Scientist: The target is a bacterial transcriptional regulator of the XRE family.

Target sequence: MKATLIVIQNQADHEAAKALVGKLIQSSDAADRARMVAQSRLIEAYERTRWPRKAPPLPDLLSYLVEQHGLTRADLVPLLGTASRVSEVMSGKRELSMTMVKRLRERFHIPADLLISASESVAA

Starting minibinder sequence: MEKVLKEIKEFVKKQKNDESLEIVEEIEELAKNASEPIKWSVEFFIIYILHNKEYFKKNPVTLAFNLWLILEEVKKAQ

The two are predicted to dock like this:
Amino acid sequence: MKATLIVIQNQADHEAAKALVGKLIQSSDAADRARMVAQSRLIEAYERTRWPRKAPPLPDLLSYLVEQHGLTRADLVPLLGTASRVSEVMSGKRELSMTMVKRLRERFHIPADLLISASESVAA
Amino acid sequence: MEKVLKEIKEFVKKQKNDESLEIVEEIEELAKNASEPIKWSVEFFIIYILHNKEYFKKNPVTLAFNLWLILEEVKKAQ
């Protein structure tokens, strides 16, 4: 069957699934791409249970982007609240609130799917 | 954006991951003319990958797939 997927229950299945995706990712055929996407999601699910990823702290991403785009801490006050809150967020002492995240998304045009997908990473 | 593209390219080259390198090069080409929101989205995704280098070293197929998702996002915005 051309659309067969490998259910991954062990390391041998994982290696076979990775080999399949590696072959399919080079194809321009629509059916092959659909199969590649489906298989890759199964691979990620297995890998998440074996090698948990840490979601990047959003403040670290923000610090990098602020520097790359020439922003200042004053530019962050409307998004994060006060200068004290900016300092706490940038040092990692305080998590971003949902309100702060919304403002950051709107200001920096971050796709909602990216932030939602990042929240699906390993929960503490 | 040029800094993160340079960094991800070097990371992918060190892994000898030809599929990922081809994808990164295509992202670089198409993103030059992308809108600001798309450029920032690309930058965010690449920073996420670079923040998890040890994971992606161990999982090169997942690296290629994540880069492919970025490329598809840029293509859809064309």
């Amino acid at each position: 069957m051309k659309a067969t997927l490998i259910v991954i229950q062990n390391q041998a299945d994982h290696e076979a699934a990775k080999a399949l995706v590696g072959k399919l990712i080079q194809s321009s055929d629509a059916a092959d791409r659909a199969r590649m996407v489906a298989q890759s999601r199964l691979i990620e699910a297995y890998e998440r249970t074996r090698w948990p990823r840490k979601a990047p702290p959003l403040p670290d991403l923000l610090s990098y982007l602020v520097e790359q785009h020439g922003l200042t801490r004053a530019d962050l006050v409307p998004l994060l609240g006060t200068a004290s809150r900016v300092s706490e967020v940038m040092s990692g002492k305080r998590e971003l609130s949902m309100t702060m995240v919304k403002r950051l998304r709107e200001r920096f045009h971050i796709p909602a799917d990216l932030l939602i997908s990042a929240s699906e990473s390993v929960a503490a | 954006m040029e800094k993160v593209l340079k960094e991800i390219k070097e990371f992918v080259k060190k892994q000898k991951n030809d599929e990922s390198l081809e994808i990164v090069e295509e992202i670089e080409e198409l993103a030059k003319n992308a809108s600001e929101p798309i450029k920032w989205s690309v930058e965010f995704f690449i920073i996420y990958i670079l923040h998890n280098k040890e994971y992606f070293k161990k999982n090169p197929v997942t690296l290629a797939f994540n880069l492919w998702l970025i490329l598809e996002e840029v293509k859809k915005a064309q």

Colleague: All structures and outcomes here are computed predictions, not measurements.

Scientist: True or false: H51Q/T62Y would cost the binder some of its binding to the target.

Colleague: True, predicted binding is lost, so the starting design stays. Binder H51 rests against target P56 and P57, while binder T62 touches target E44 and hydrogen-bonds to E47. The variant cannot be placed reliably. Tyrosine may be too large for threonine's spot, but either edit could be responsible.

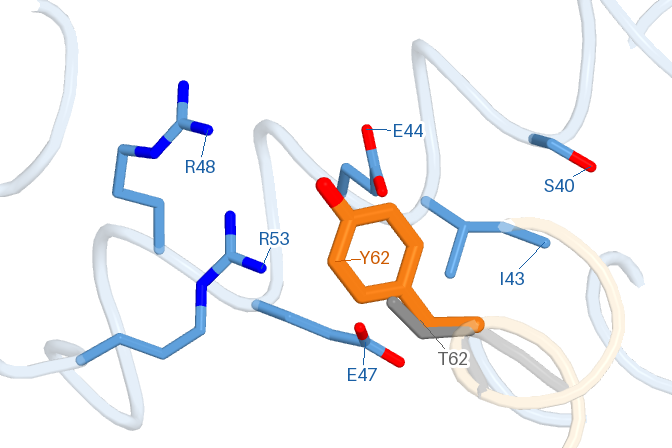
Binder edit T62Y, laid onto the earlier pose, with the old side chain gray, the new one orange and target residues including E44 and E47 blue. Here and below, any dashes link polar atoms that lie close in one sampled model; the text follows the consensus of the predictions, so the two can differ.

Scientist: True or false: the E43M/Y55A variant binds less tightly than the best design so far.

Colleague: False; predicted binding is roughly equal, and neither edit is kept. Binder position 43 loses its hydrogen bond to target H69. Alanine at 55 gives up tyrosine's contacts with target E47 and R53 and only grazes W51. Binder F56 now meets target R53, which may compensate.

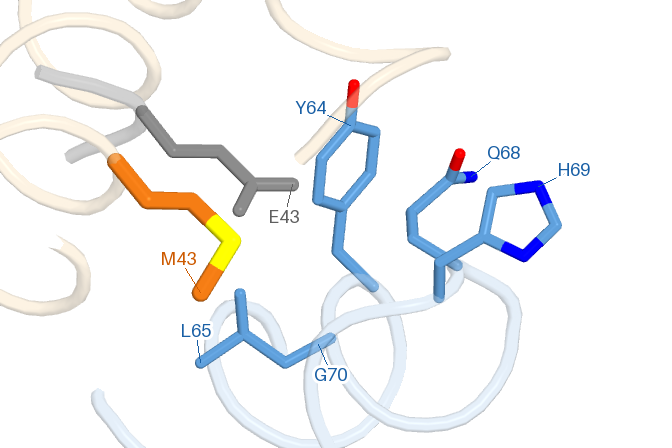
Binder edit E43M near target Y64, L65 and H69.

Scientist: Is I47A/A64D worth pursuing for binding?

Colleague: Not for binding; the prediction is about unchanged, so it is set aside. Alanine at binder position 47 still reaches target Y64 but loses L61. Binder position 64 only brushes target I25 before and after, which may be why a charge is tolerated there.

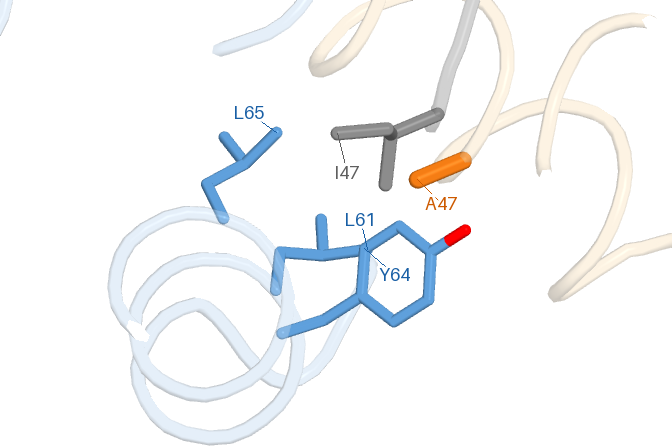
Binder edit I47A beside target L61, Y64 and L65.

Scientist: Which direction does binding move with K3N/Y55W?

Colleague: Nowhere; the prediction stays flat, and the starting design remains. Binder N3 retains little of lysine's contact with target Q68. Tryptophan covers target E47, W51 and R53 as tyrosine does, but hydrogen-bonds to the W51 backbone instead of E47. Binder T62, F65 and N66 lose their contacts with target E44, without an evident net cost.

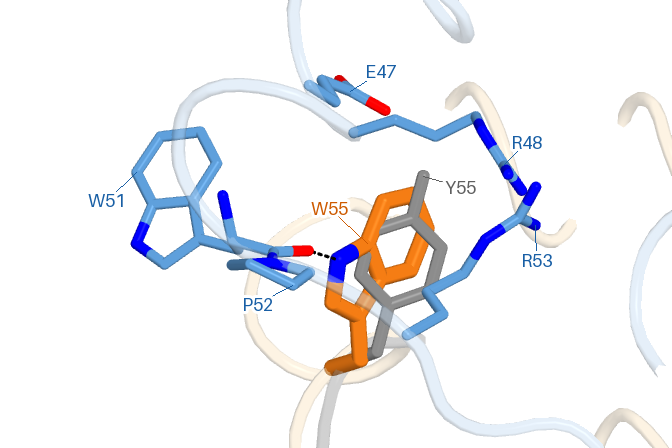
Binder edit Y55W among target E47, W51 and R53.

Scientist: Is I23V/F44D deleterious to binding?

Colleague: Yes, it is predicted to be deleterious, and is dropped. Binder F44 sits against target L61, L65, I110 and L114, whereas binder I23 hardly reaches target I25. The variant has no dependable placement. Burying a charge in that hydrophobic patch is the likelier cause, though the edits are not separated.

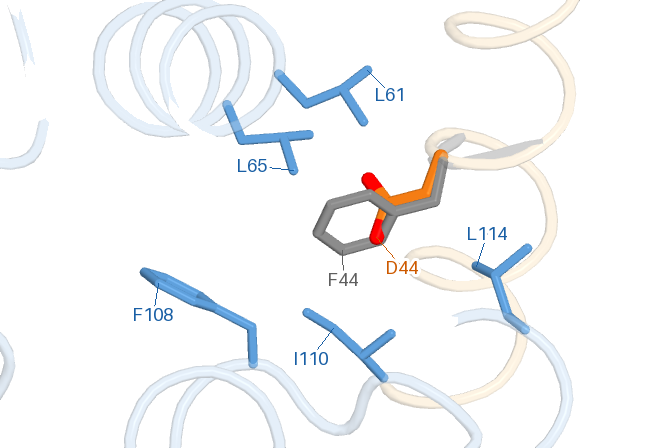
Binder edit F44D, laid onto the earlier pose, with target L61, L65, I110 and L114.

Scientist: True or false: H51F/F65W would cost the binder some binding.

Colleague: True, modelled binding falls, so the pair is discarded. Binder H51 lies against target P56 and P57, and binder F65 against target M36, V37, S40 and E44. The new contacts are uncertain. Both rings grow, so crowding at either site is plausible.

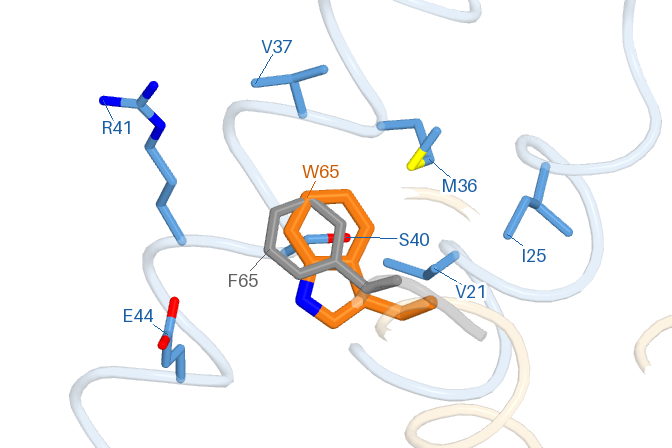
Binder edit F65W facing target M36, V37, S40 and E44.

Scientist: True or false: V61D binds less tightly than the best design so far.

Colleague: True, it is predicted to bind less tightly, and valine stays. Binder V61, in helix 5, touches target K18 and V21. No clear arrangement emerges with aspartate. Although it could in principle pair with the lysine, losing a small nonpolar contact probably matters more.

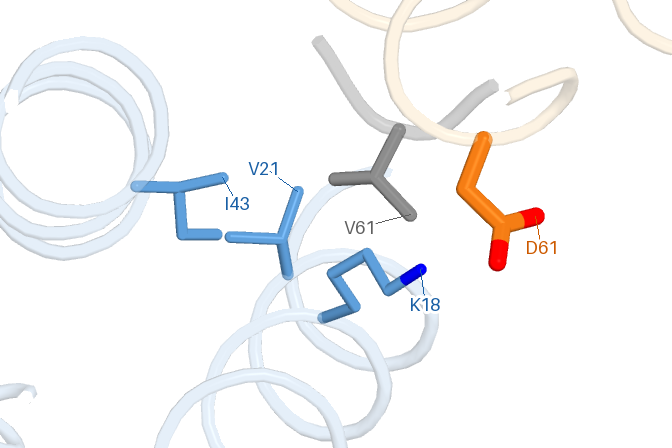
Binder edit V61D near target K18, V21 and I43.

Scientist: Is E19I worth pursuing for binding?

Colleague: Yes, it is predicted to bind better and becomes the best design so far. Binder position 19, in helix 2, meets target I25 and Q26 with either side chain. The partners are the same, so the gain presumably comes from chemistry: isoleucine suits the nonpolar target I25 and avoids pulling a charge away from water.

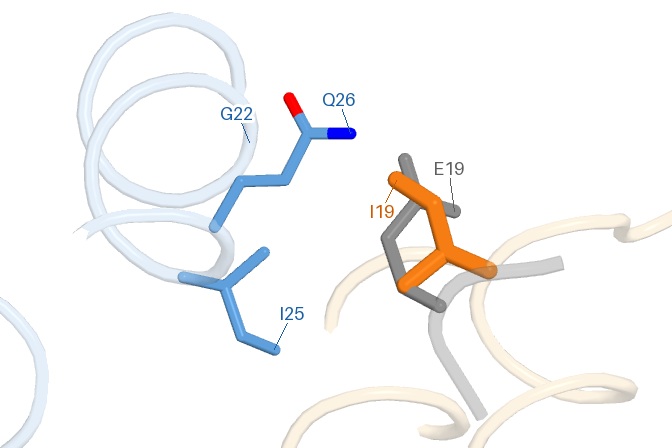
Binder edit E19I beside target G22, I25 and Q26.

Scientist: With E19I carried forward, which direction does binding move with H51K/T62Y?

Colleague: Sharply downward in the prediction, so neither edit stays. Binder H51's fit against target P56 and P57 and binder T62's hydrogen bond to target E47 are again at stake, and the new complex is uncertain. Both designs containing T62Y suffer, but both also replace H51, so the cause remains open.

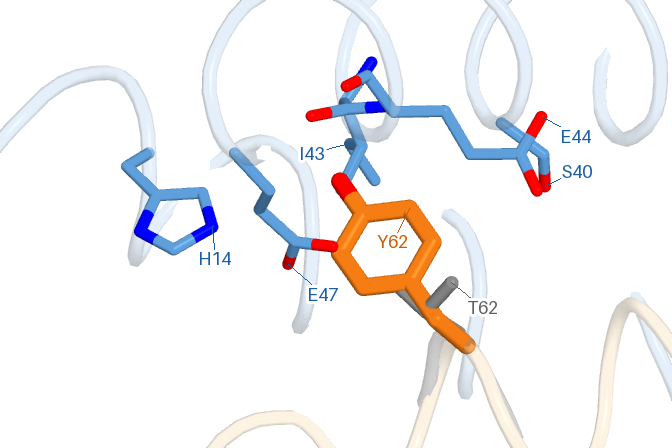
Binder edit T62Y, laid onto the earlier pose, near target S40, I43, E44 and E47.

Scientist: Is P37W/A64W deleterious to binding?

Colleague: Yes, severely so in the prediction, and it is rejected. Binder P37 contacts target H109, and binder A64 skims target I25. Where the tryptophans would settle is unclear. Position 64 accepts aspartate in an earlier design, so bulk there, or at 37, may be the trouble.

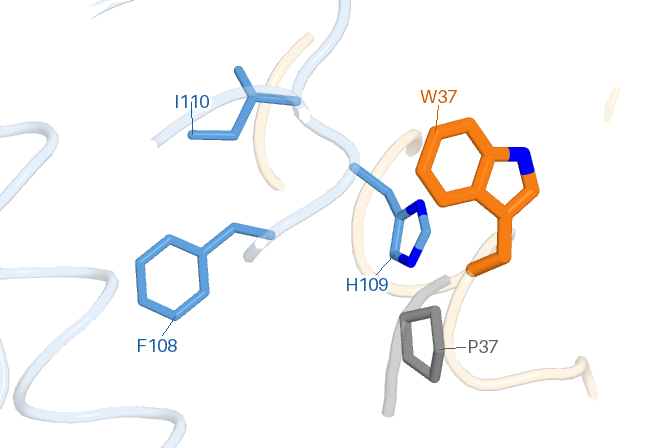
Binder edit P37W next to target F108, H109 and I110.

Scientist: True or false: F65D would cost the binder some binding.

Colleague: True, the predicted loss is large, and phenylalanine stays. Binder F65 lies along a target helix, across M36, V37, S40, R41 and E44. Aspartate yields no convincing complex. It probably both removes a broad nonpolar surface and brings a negative charge near target E44.

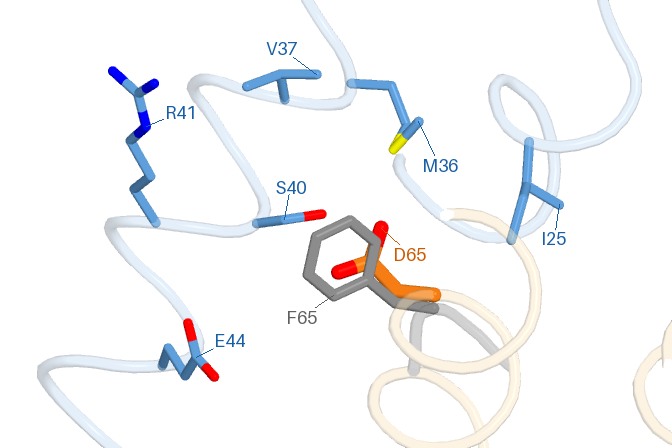
Binder edit F65D with target M36, V37, S40, R41 and E44.

Scientist: True or false: F65H binds less tightly than the best design so far.

Colleague: True, it is expected to bind far less tightly and is dropped. Histidine offers the same target helix a ring, yet the binder again cannot be positioned with confidence. A smaller, more polar ring apparently cannot replace phenylalanine against target M36 and V37.

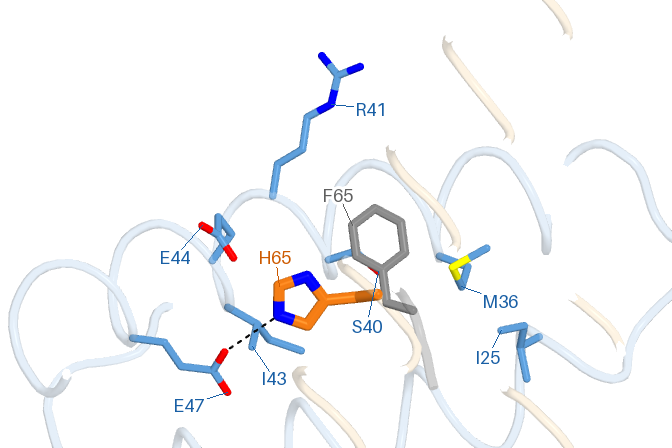
Binder edit F65H near target M36, S40, R41 and E44.

Scientist: Is W40I/F45Q worth pursuing for binding?

Colleague: Yes, predicted binding improves, and both edits join E19I. In binder helix 3, isoleucine loses tryptophan's hydrogen bond to target H69 but still touches H69 and F108 and adds L65. Binder Q45 gives up phenylalanine's contact with target P111. Elsewhere, binder E36 gains a salt bridge to target R107, while binder Y48 loses a hydrogen bond to target R53. The helix may seat better, but neither edit can be credited alone.

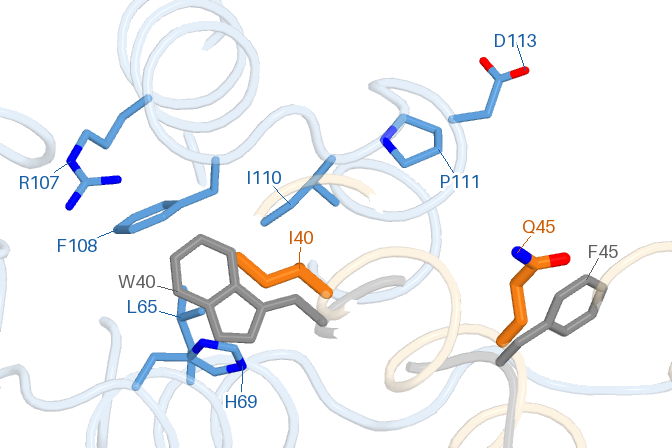
Binder edits W40I/F45Q with target L65, H69, F108 and P111.

Scientist: Which direction does binding move with E43I/N59G?

Colleague: Steeply downward, as modelled, so the pair is left out. Binder E43 hydrogen-bonds to target Y64 and H69, and binder N59, in a loop, touches target E47 and W51. The variant's contacts are unresolved. Since E43M is tolerated earlier, glycine may be loosening the loop, though the branched isoleucine could also fit poorly.

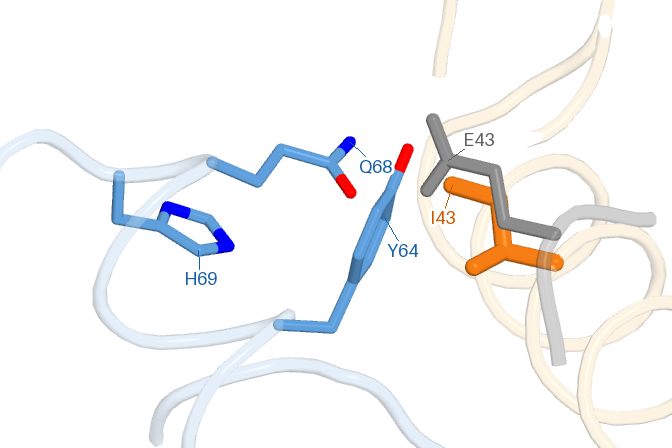
Binder edit E43I beside target Y64, Q68 and H69.

Scientist: Is I47Y deleterious to binding?

Colleague: No, it is predicted to be neutral, and isoleucine stays. Either residue at binder position 47 meets target P56, L61 and Y64, while contacts elsewhere come and go. With alanine also tolerated, this position seems undemanding about size.

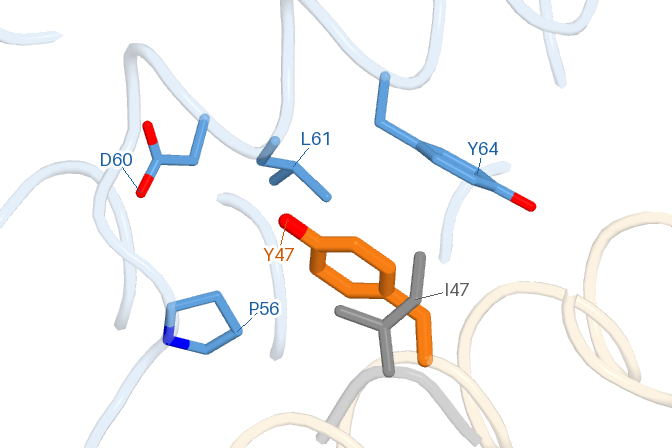
Binder edit I47Y among target P56, D60, L61 and Y64.

Scientist: True or false: N66H would cost the binder some binding.

Colleague: False; predicted binding is retained, though the edit is not adopted. Histidine at binder position 66 preserves asparagine's hydrogen bond to target E44 and also leans against that residue. One hydrogen-bonding side chain seems to stand in for the other.

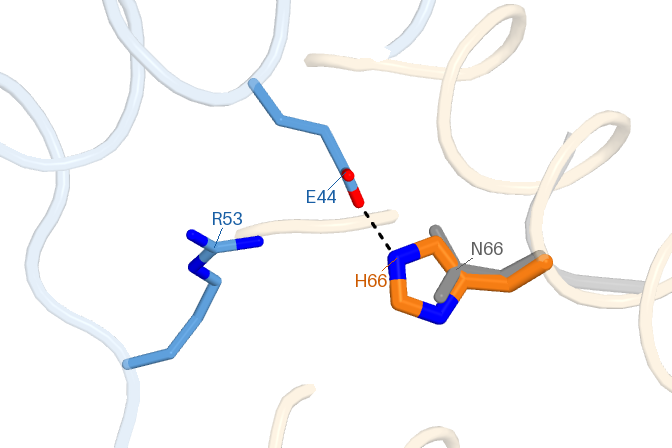
Binder edit N66H near target E44 and R53.

Scientist: True or false: E43G/E72W binds less tightly than the best design so far.

Colleague: False; it is predicted to bind more tightly, and both edits are kept. Binder W72 lies against target R33, replacing a salt bridge; a broad aromatic face can suit arginine's flat, charged end. Binder G43 loses the hydrogen bonds to target Y64 and H69, while binder M1 and K39 gain backbone hydrogen bonds to target Q68 and Y64, respectively. Glycine may allow a closer approach, but each edit's share is unknown.

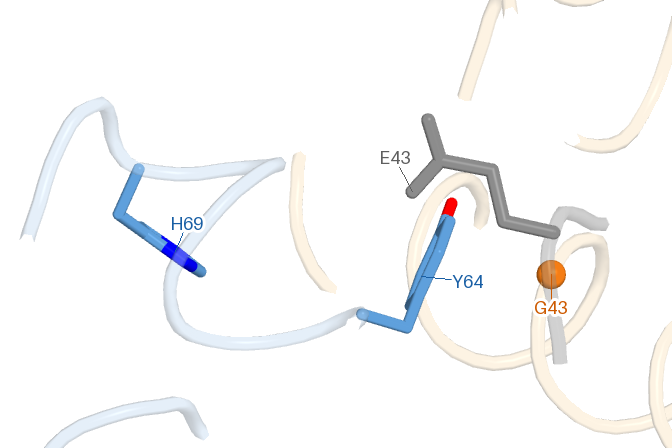
Binder edit E43G beside target Y64 and H69.

Scientist: Is V61L worth pursuing for binding?

Colleague: No, it is predicted to bind worse, so valine remains. Binder L61 keeps the contacts with target K18 and V21 and adds G22, so the contacts alone do not explain the loss. The space may simply suit a smaller nonpolar residue.

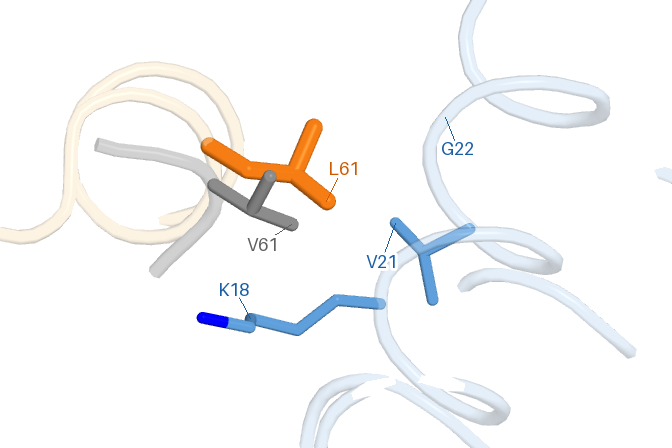
Binder edit V61L against target K18, V21 and G22.

Scientist: Which design is best overall?

Colleague: The one carrying E19I/W40I/E43G/F45Q/E72W. Its predicted binding is far better than the starting design's, and its interface is modelled with confidence.

Final sequence: MEKVLKEIKEFVKKQKNDISLEIVEEIEELAKNASEPIKISVGFQIIYILHNKEYFKKNPVTLAFNLWLILWEVKKAQ

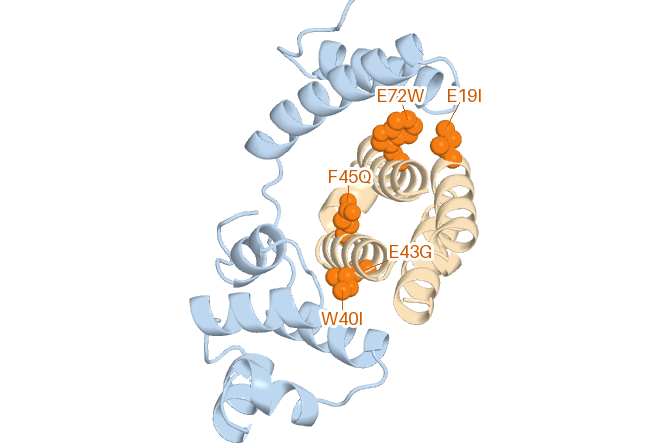
The whole final complex, with the target pale blue, the binder pale orange and the side chains that differ from the start as orange spheres.

Scientist: What does this target want from a binder?

Colleague: The predictions favor two hydrophobic anchors. Binder F65 covers the target surface around M36, V37 and S40, with binder W68 alongside. Binder F44 covers target L61, L65, I110 and L114, though its evidence comes from a paired edit. Around these, they favor a compact valine at binder position 61 and isoleucine at 19, facing target V21 and I25. Binder I40 with Q45, and G43 with W72, are favored as pairs.

Binder positions 47, 55 and 66 appear more forgiving, and an individual hydrogen bond or salt bridge can often be traded away. Binder P37, H51, N59 and T62 are safest left alone, since every design replacing them loses predicted binding, although always alongside a second edit.

The predictions argue against aspartate at binder positions 44, 61 or 65, histidine at 65 and leucine at 61. More tentatively, they disfavor larger aromatic side chains at 37, 51, 62, 64 and 65.